Q: The target is the Activator of Hsp90 ATPase homologue 1/2-like C-terminal domain-containing protein from Actinomycetes.

Target sequence: MTAPDLEVTQVLTASPAAVASAWSSPETIEQWWGPAGFTSTVRELRFTDGGVLDIVMRSPDGAEFSNVYDFQIVDLPSRIEYAHRGSVEWGLSPSRTVVLIASDPRDPKLTRVSWLSYYATDEDRRKHLEESHAEAGARELLGRLESVAASLDRRAVTDKRHDDVERQ

Starting binder: SEEEKKELSEIIQTLYTITFFLLQAFRLAKKIEKIKNSAKKMAETLDNPEAKALAKEVPKIKNLEDVKEFKKKAEKVAEELQKLIEQ

This is the structural model for those sequences.
Amino acid sequence: MTAPDLEVTQVLTASPAAVASAWSSPETIEQWWGPAGFTSTVRELRFTDGGVLDIVMRSPDGAEFSNVYDFQIVDLPSRIEYAHRGSVEWGLSPSRTVVLIASDPRDPKLTRVSWLSYYATDEDRRKHLEESHAEAGARELLGRLESVAASLDRRAVTDKRHDDVERQ
Amino acid sequence: SEEEKKELSEIIQTLYTITFFLLQAFRLAKKIEKIKNSAKKMAETLDNPEAKALAKEVPKIKNLEDVKEFKKKAEKVAEELQKLIEQ
Repeated sequence: MTAPDLEVTQVLTASPAAVASAWSSPETIEQWWGPAGFTSTVRELRFTDGGVLDIVMRSPDGAEFSNVYDFQIVDLPSRIEYAHRGSVEWGLSPSRTVVLIASDPRDPKLTRVSWLSYYATDEDRRKHLEESHAEAGARELLGRLESVAASLDRRAVTDKRHDDVERQ
Repeated sequence: SEEEKKELSEIIQTLYTITFFLLQAFRLAKKIEKIKNSAKKMAETLDNPEAKALAKEVPKIKNLEDVKEFKKKAEKVAEELQKLIEQ
């Protein structure tokens, strides 16, 4: 396995199922995907091998940034691989990310997530790591993922109570 | 508290996001006024006085060298906030 240019690993206070589910619908992925302070709108989501995330990110003053990601592997709950297509408009080369998801060995109700990024060139690596501070960005992104996943866990508990009442 | 650490982390990442987009806008000469307006608005909303004060610096940015000076100021604020997280 090739060493990543960036590796961030965090234990999230949410179930592995909820962490994986946070990727699966436009409504959910819009809540955590994208730069802080921007709003996101999904134009197309096919969350499967060979699928796509086509998403528009908007700044507060209405600047729009279209981003397209190709899902190369969606092996739930444990592994997602995707590639960002890059941007000719912004001079960005394509990049690749591997996301590893596992229950925490010490507490299976918690989830260990590893976020592994690979950049095409030394210049892209420098831009991501030193100029945009990609490590801090990944940690903050995982914090948002945790919040969304925790919300999904709470909804699942509520739905189970309604189902239990209906069976009685 | 973990919630306070997340709030500080969001401020830090917002400062880094503002800086990155300003750098790219000036390097590429694209969307400069929209990105400057967004950066000002994003900084104004931050729950930290030093970060809010950076909003006043955004209209003064006229060229890439000014963006690089803004970057230094934003990184100093972010470093101070990171120390609070680590306490």

A: All structures and binding effects described here are computed, and none is measured.

Q: What does Glu10→Arg/Phe21→Ser do in the binder's first helix?

A: Predicted binding is far weaker, with no reliable pose. Glu10 only grazes the target, but Phe21 rests against target Pro35, Phe38 and Phe65. A small, polar serine cannot cover that hydrophobic patch, making it the likelier cause.

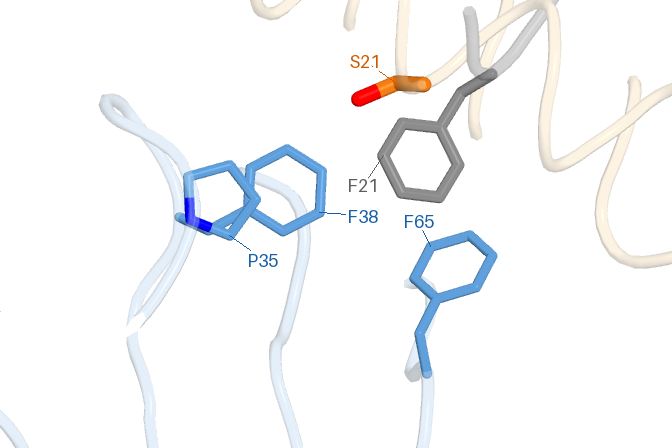
Phe21→Ser beside target Pro35, Phe38 and Phe65, with the old side chain gray, the new one orange and target residues blue. Each close-up shows one of several predicted models, with close polar atoms joined by dashes; the discussion ignores those that don't recur across predictions.

Q: And Tyr16→Phe/Gln24→Phe/Lys41→Arg?

A: This variant is far inferior by the score, and its placement is uncertain. Originally, Tyr16 meets target His133 and Ala136, Lys41 pairs with target Asp61, and Gln24 hydrogen-bonds to the backbone of target Trp90. Phenylalanine cannot form that bond, which may matter more than the two conservative swaps.

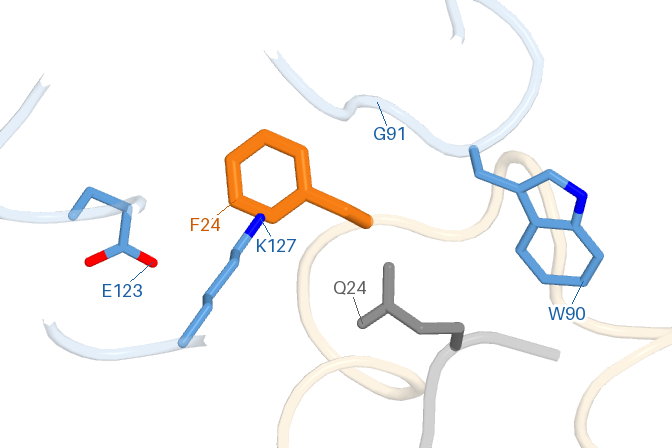
Gln24→Phe, overlaid on the earlier pose, near target Trp90 and Gly91.

Q: How does Leu23→Phe/Leu28→Phe/Lys71→Leu fare?

A: It is predicted to weaken binding greatly. Phe23 still meets target Glu131, Phe28 reaches target Gly91 as well as Trp90, and position 71 stays peripheral. However, binder Gln13 and Met42 both lose contacts with target glycines, so the larger rings may disturb the fit elsewhere.

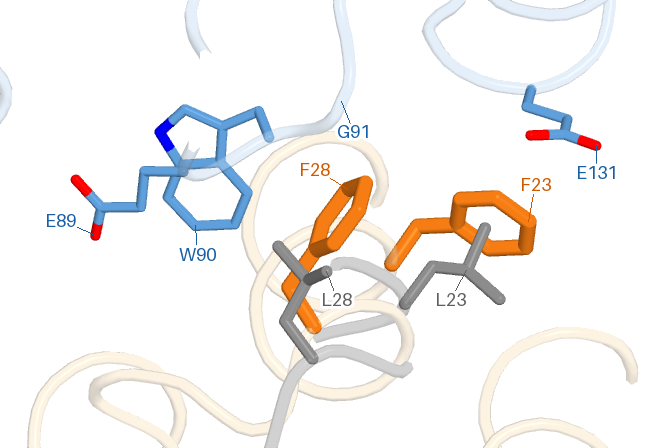
Leu28→Phe and Leu23→Phe with target Trp90, Gly91 and Glu131.

Q: What about Leu28→Met/Ile35→Ala/Glu75→Arg?

A: Predicted binding is weaker. Position 28 leaves target Trp90, position 35 in the second helix leaves target Phe65, and position 75 in the fourth loses its hydrogen bond to target His133. Any of these losses could contribute.

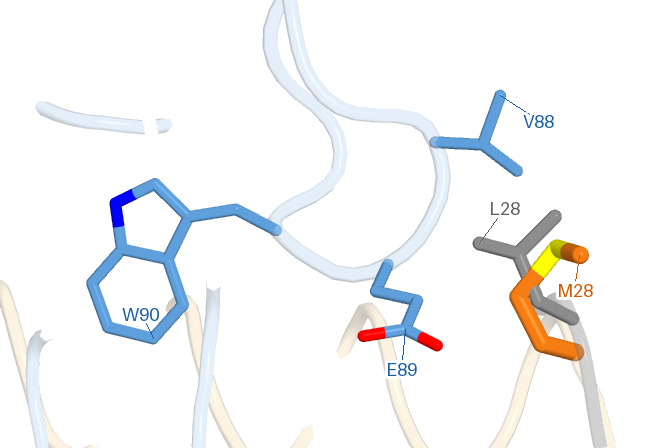
Leu28→Met near target Val88, Glu89 and Trp90.

Q: What follows from Gln13→Ala/Phe21→Ser/Leu28→Lys?

A: The variant is far inferior by the score and finds no dependable pose. Alanine cannot reproduce Gln13's hydrogen bond to the backbone of target Gly137, serine again replaces the ring at 21, and lysine puts a charge where Leu28 meets target Trp90.

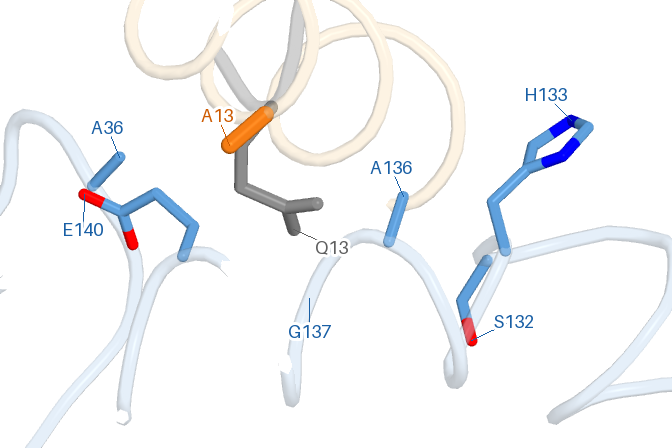
Gln13→Ala, overlaid on the earlier pose, near target Ala36, Gly137 and Glu140.

Q: And Phe20→Tyr/Leu28→Met/Glu75→Ser?

A: These mutations are predicted to weaken binding sharply, leaving the pose unresolved. Phe20 lies against target Ser132, where an extra hydroxyl may not fit. The contacts of Leu28 with target Trp90 and Glu75 with target His133 are also at stake, so the cause is unclear.

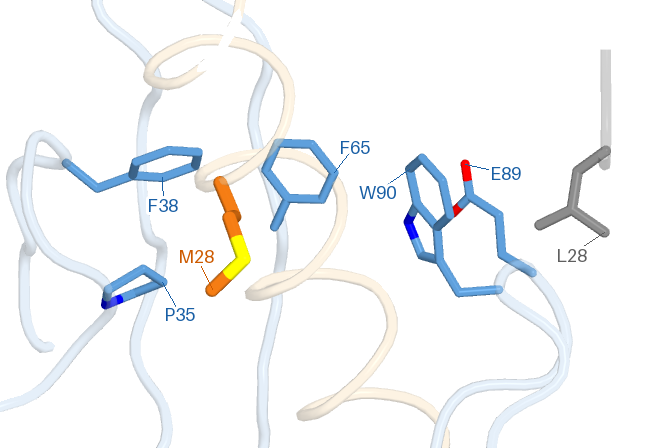
Leu28→Met, overlaid on the earlier pose, near target Glu89 and Trp90.

Q: What happens with Thr14→Ile/Phe21→Met/Glu75→Asp?

A: Predicted binding is stronger, and this becomes the running best. Thr14 only brushes target Ala36, whereas Ile14 nestles against Ala36 and Gly37, whose small size plausibly leaves room for a branched hydrophobic group. Flexible Met21 keeps target Phe38 and trades Pro35 and Phe65 for Trp90. Asp75 preserves the hydrogen bond to target His133. No single mutation can take the credit.

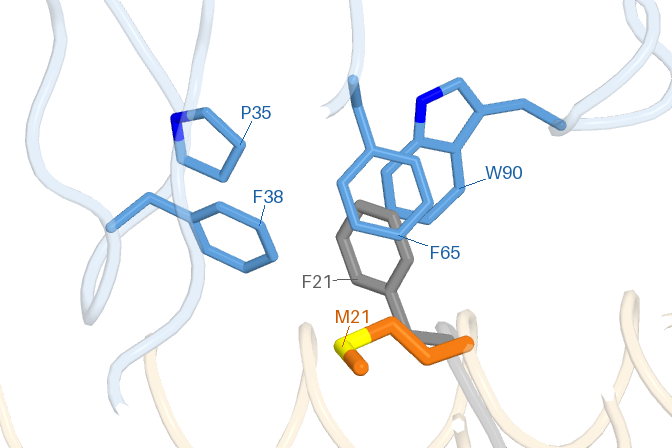
Phe21→Met among target Pro35, Phe38, Phe65 and Trp90.

Q: From there, what does Tyr16→His/Leu28→Phe/Lys34→Phe do?

A: It is inferior by the score. The smaller His16 keeps target His133 but loses Ala136, while Phe34 meets target Ala63 as lysine does. Phe28 spreads over target Trp90 and Gly91, and binder Met21 loses Trp90, perhaps displaced by the new ring.

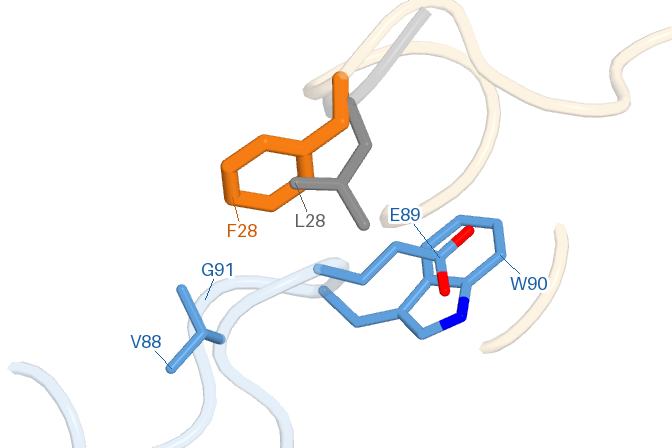
Leu28→Phe beside target Trp90 and Gly91.

Q: How about Gln13→Asn/Phe20→Asn/Ile35→Phe?

A: The combination is predicted to weaken binding. Asn13 lacks the backbone hydrogen bond that Gln13 now makes to target Ala136. Asn20 bonds to target Ser132 but gives up the phenylalanine's contacts with target Trp90 and Leu92. Phe35 adds a Trp90 contact, apparently too little to compensate.

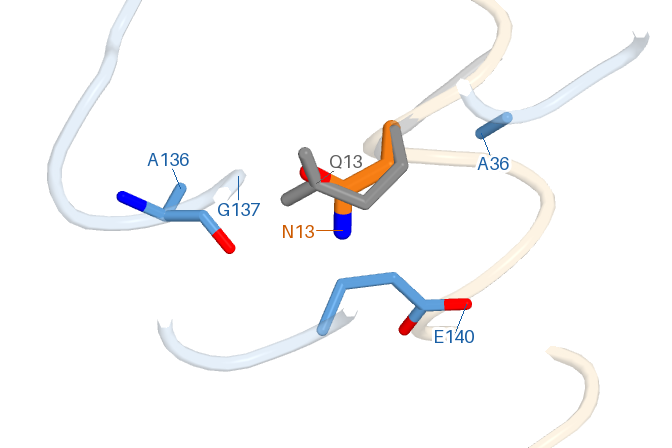
Gln13→Asn near target Ala136, Gly137 and Glu140.

Q: And Tyr16→Asn/Met21→Trp/Leu28→Asp?

A: Predicted binding is much weaker, and no credible pose emerges. Asparagine removes the ring lying on target His133 and Ala136, tryptophan may be too bulky between target Phe38 and Trp90, and aspartate brings a charge to another Trp90 contact.

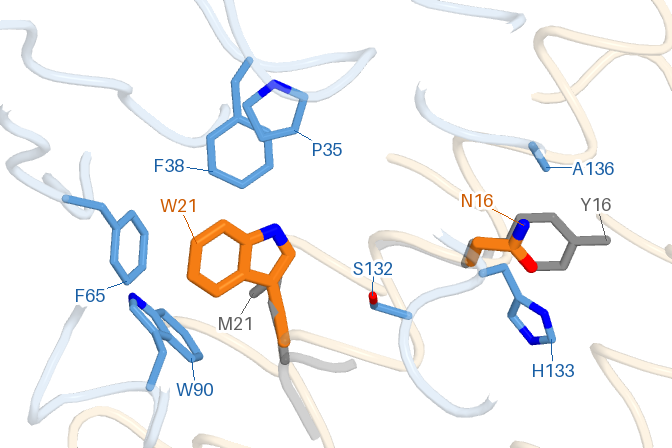
Met21→Trp and Tyr16→Asn with target Phe38, Trp90, His133 and Ala136.

Q: What does Ile35→Val/Asn37→Lys change?

A: Predicted binding is about the same, so the running best stays. Val35 no longer reaches target Phe65, and Lys37 loses the asparagine's hydrogen bond to target Asp61. Those contacts seem dispensable, although a salt bridge from binder Lys6 to target Glu146 may offset their loss.

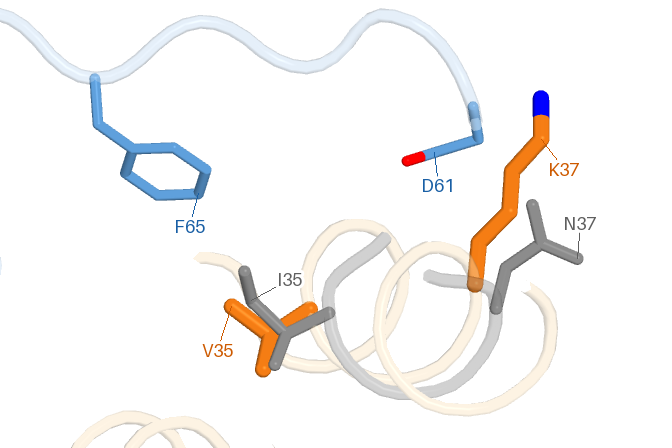
Ile35→Val and Asn37→Lys near target Phe65 and Asp61.

Q: What about Leu28→Phe/Lys34→Gln/Ser38→Thr?

A: By the score, it is inferior. Thr38 retains the hydrogen bond to target Asp61, while Gln34 drifts from target Ala63. Phe28 again covers target Trp90 and Gly91, and binder Met21 again loses Trp90. The repetition suggests that a ring at 28 competes with the methionine.

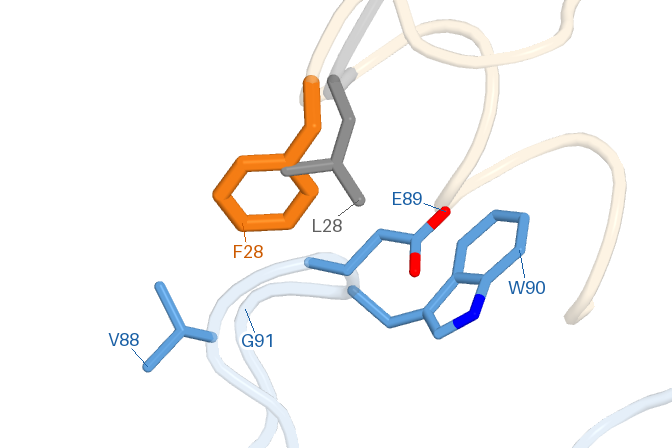
Leu28→Phe with target Val88, Glu89, Trp90 and Gly91.

Q: How does Gln13→Asn/Ala29→Asn fare?

A: It is predicted to strengthen binding and becomes the running best. The shorter amide at 13 now hydrogen-bonds to the backbones of both target Ala136 and Gly137, and binder Phe20 extends to target Lys127 and Glu131. Asn29, in a loop, has no lasting target contact, though it could act indirectly. Asn13 lacks these bonds in the earlier variant carrying Asn20 and Phe35, so its value seems to depend on context.

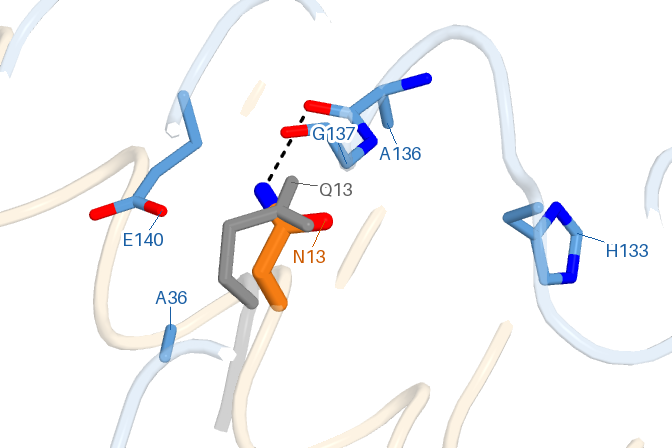
Gln13→Asn beside target Ala136, Gly137 and Glu140.

Q: And Ile35→Thr/Ser38→His?

A: The score is essentially unchanged, and neither mutation is kept. Thr35 lets go of target Phe65, while His38 preserves the hydrogen bond to target Asp61 and also leans on Ala63. Position 38 appears to accommodate a larger polar group.

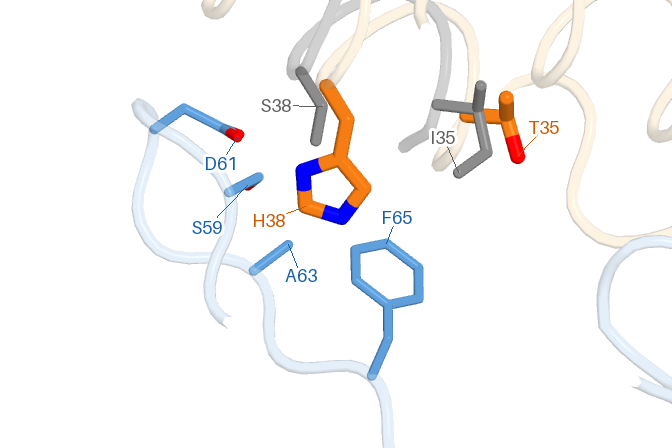
Ser38→His and Ile35→Thr near target Asp61, Ala63 and Phe65.

Q: What comes of Phe20→Thr/Asp75→Gly?

A: Predicted binding is far weaker. Phe20 spans target Trp90, Leu92, Lys127, Glu131 and Ser132, whereas threonine only skims the last two. Asp75 has just a marginal contact with target His133 here, so the missing ring is the likelier cause, though glycine may also loosen the fourth helix.

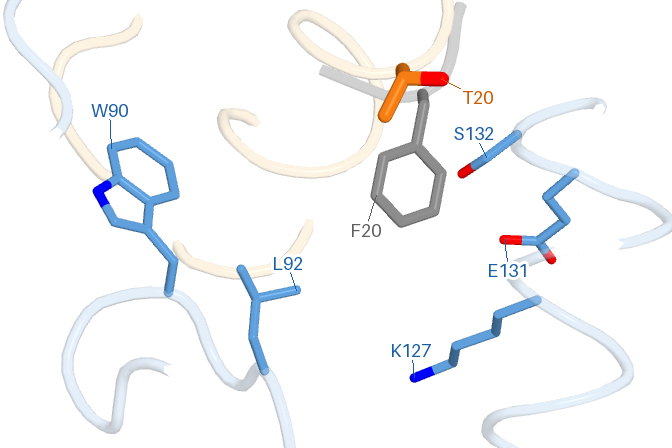
Phe20→Thr among target Trp90, Leu92, Lys127, Glu131 and Ser132.

Q: And Tyr16→Gln/Leu28→Arg/Asp75→Ser?

A: This variant is far inferior by the score, and it adopts a different pose. Gln16 leaves target His133 and Ala136, and Ser75 has no stable contact. Arg28 pairs with target Glu81 but sits near the like charges of target Arg79 and Arg96. Losing the tyrosine may help unseat the original arrangement.

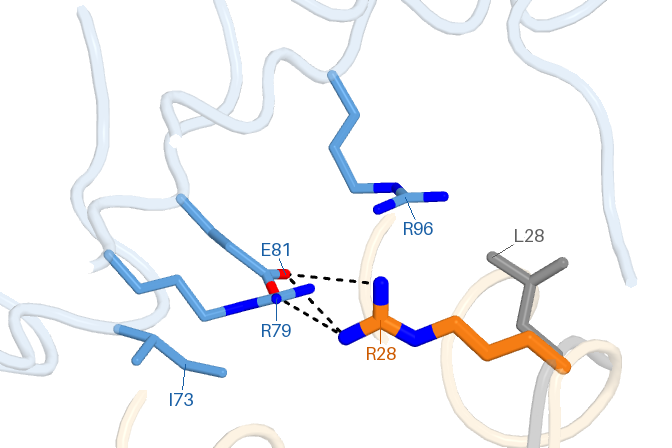
Leu28→Arg near target Arg79, Glu81 and Arg96, with the old binder overlaid on the new pose.

Q: What does Lys6→Asn/Glu10→Arg/Ile14→Gln do?

A: It leaves predicted binding roughly level, so the running best stands. Asn6 loses the lysine's salt bridge to target Glu146 and hydrogen bond to Ser147. Arg10 settles against target Ala36, and Gln14 covers Ala36 and Gly37 as isoleucine does. Tolerance of Arg10 here points further toward Phe21→Ser as the problem in the first variant.

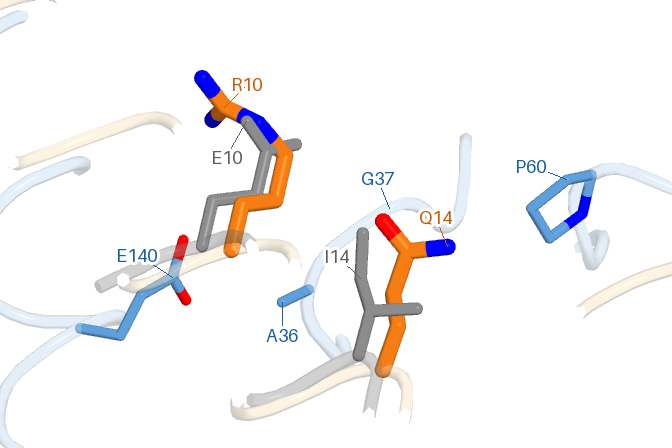
Ile14→Gln and Glu10→Arg near target Ala36 and Gly37.

Q: What about Ile32→Pro/Ile35→Thr/Lys41→Tyr?

A: The variant is superior by the score and becomes the running best. Lys41 touches target Asp61, while Tyr41 lies against both Pro60 and Asp61, and aromatic rings often stack well on proline. Thr35 again gives up target Phe65. Pro32 makes no steady contact but might stabilize the start of the second helix. Binder Lys71 also gains a hydrogen bond to the backbone of target Glu131, so the gain cannot be assigned to tyrosine alone.

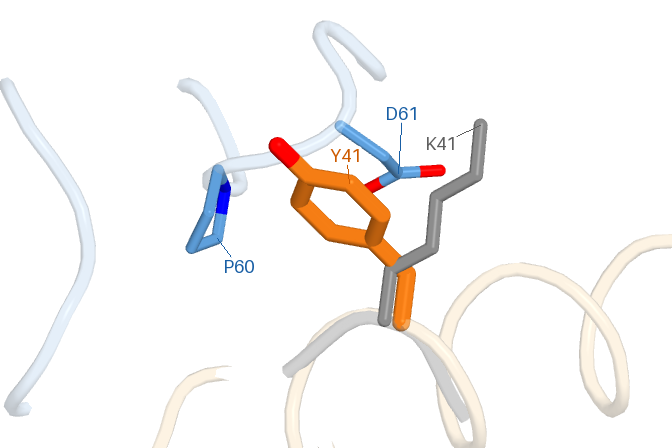
Lys41→Tyr beside target Pro60 and Asp61.

Q: Which design is best overall?

A: That last variant, which carries Gln13→Asn/Thr14→Ile/Phe21→Met/Ala29→Asn/Ile32→Pro/Ile35→Thr/Lys41→Tyr/Glu75→Asp. Its predicted binding is far stronger than the starting design's, and its interface is modelled with confidence.

Final binder: SEEEKKELSEIINILYTITFMLLQAFRLNKKPEKTKNSAKYMAETLDNPEAKALAKEVPKIKNLEDVKEFKKKADKVAEELQKLIEQ

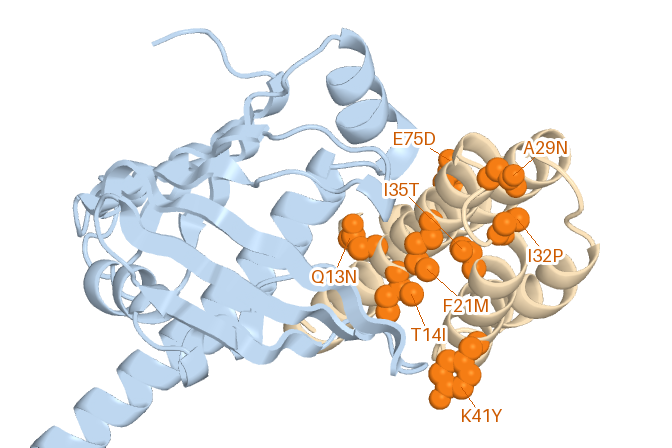
The final complex, with the target pale blue, the binder pale orange and side chains that differ from the start as orange spheres.

Q: What does this target want from a binder?

A: The predictions favor an interface carried mainly by the first helix, with Phe20 and a hydrophobic residue such as Met21 around target Trp90, and Tyr16 against target His133 and Ala136. Amide side chains anchor it to the target backbone, Asn13 at Ala136 and Gly137, and Gln24 at Trp90. Position 14 can cover target Ala36 and Gly37 with either isoleucine or glutamine.

In the second helix, the favored arrangement has Tyr41 and Met42 against target Pro60, with a hydrogen-bond donor at 38 for target Asp61. In the fourth, an acidic residue at 75 faces target His133. Binder positions 6, 10, 35 and 37 appear more forgiving.

The predictions argue against small polar residues at 20 or 21, tryptophan at 21, replacing Tyr16 or Gln24, and putting a ring or a charge at 28. Since these mutations all come in combinations, each warning is an inference.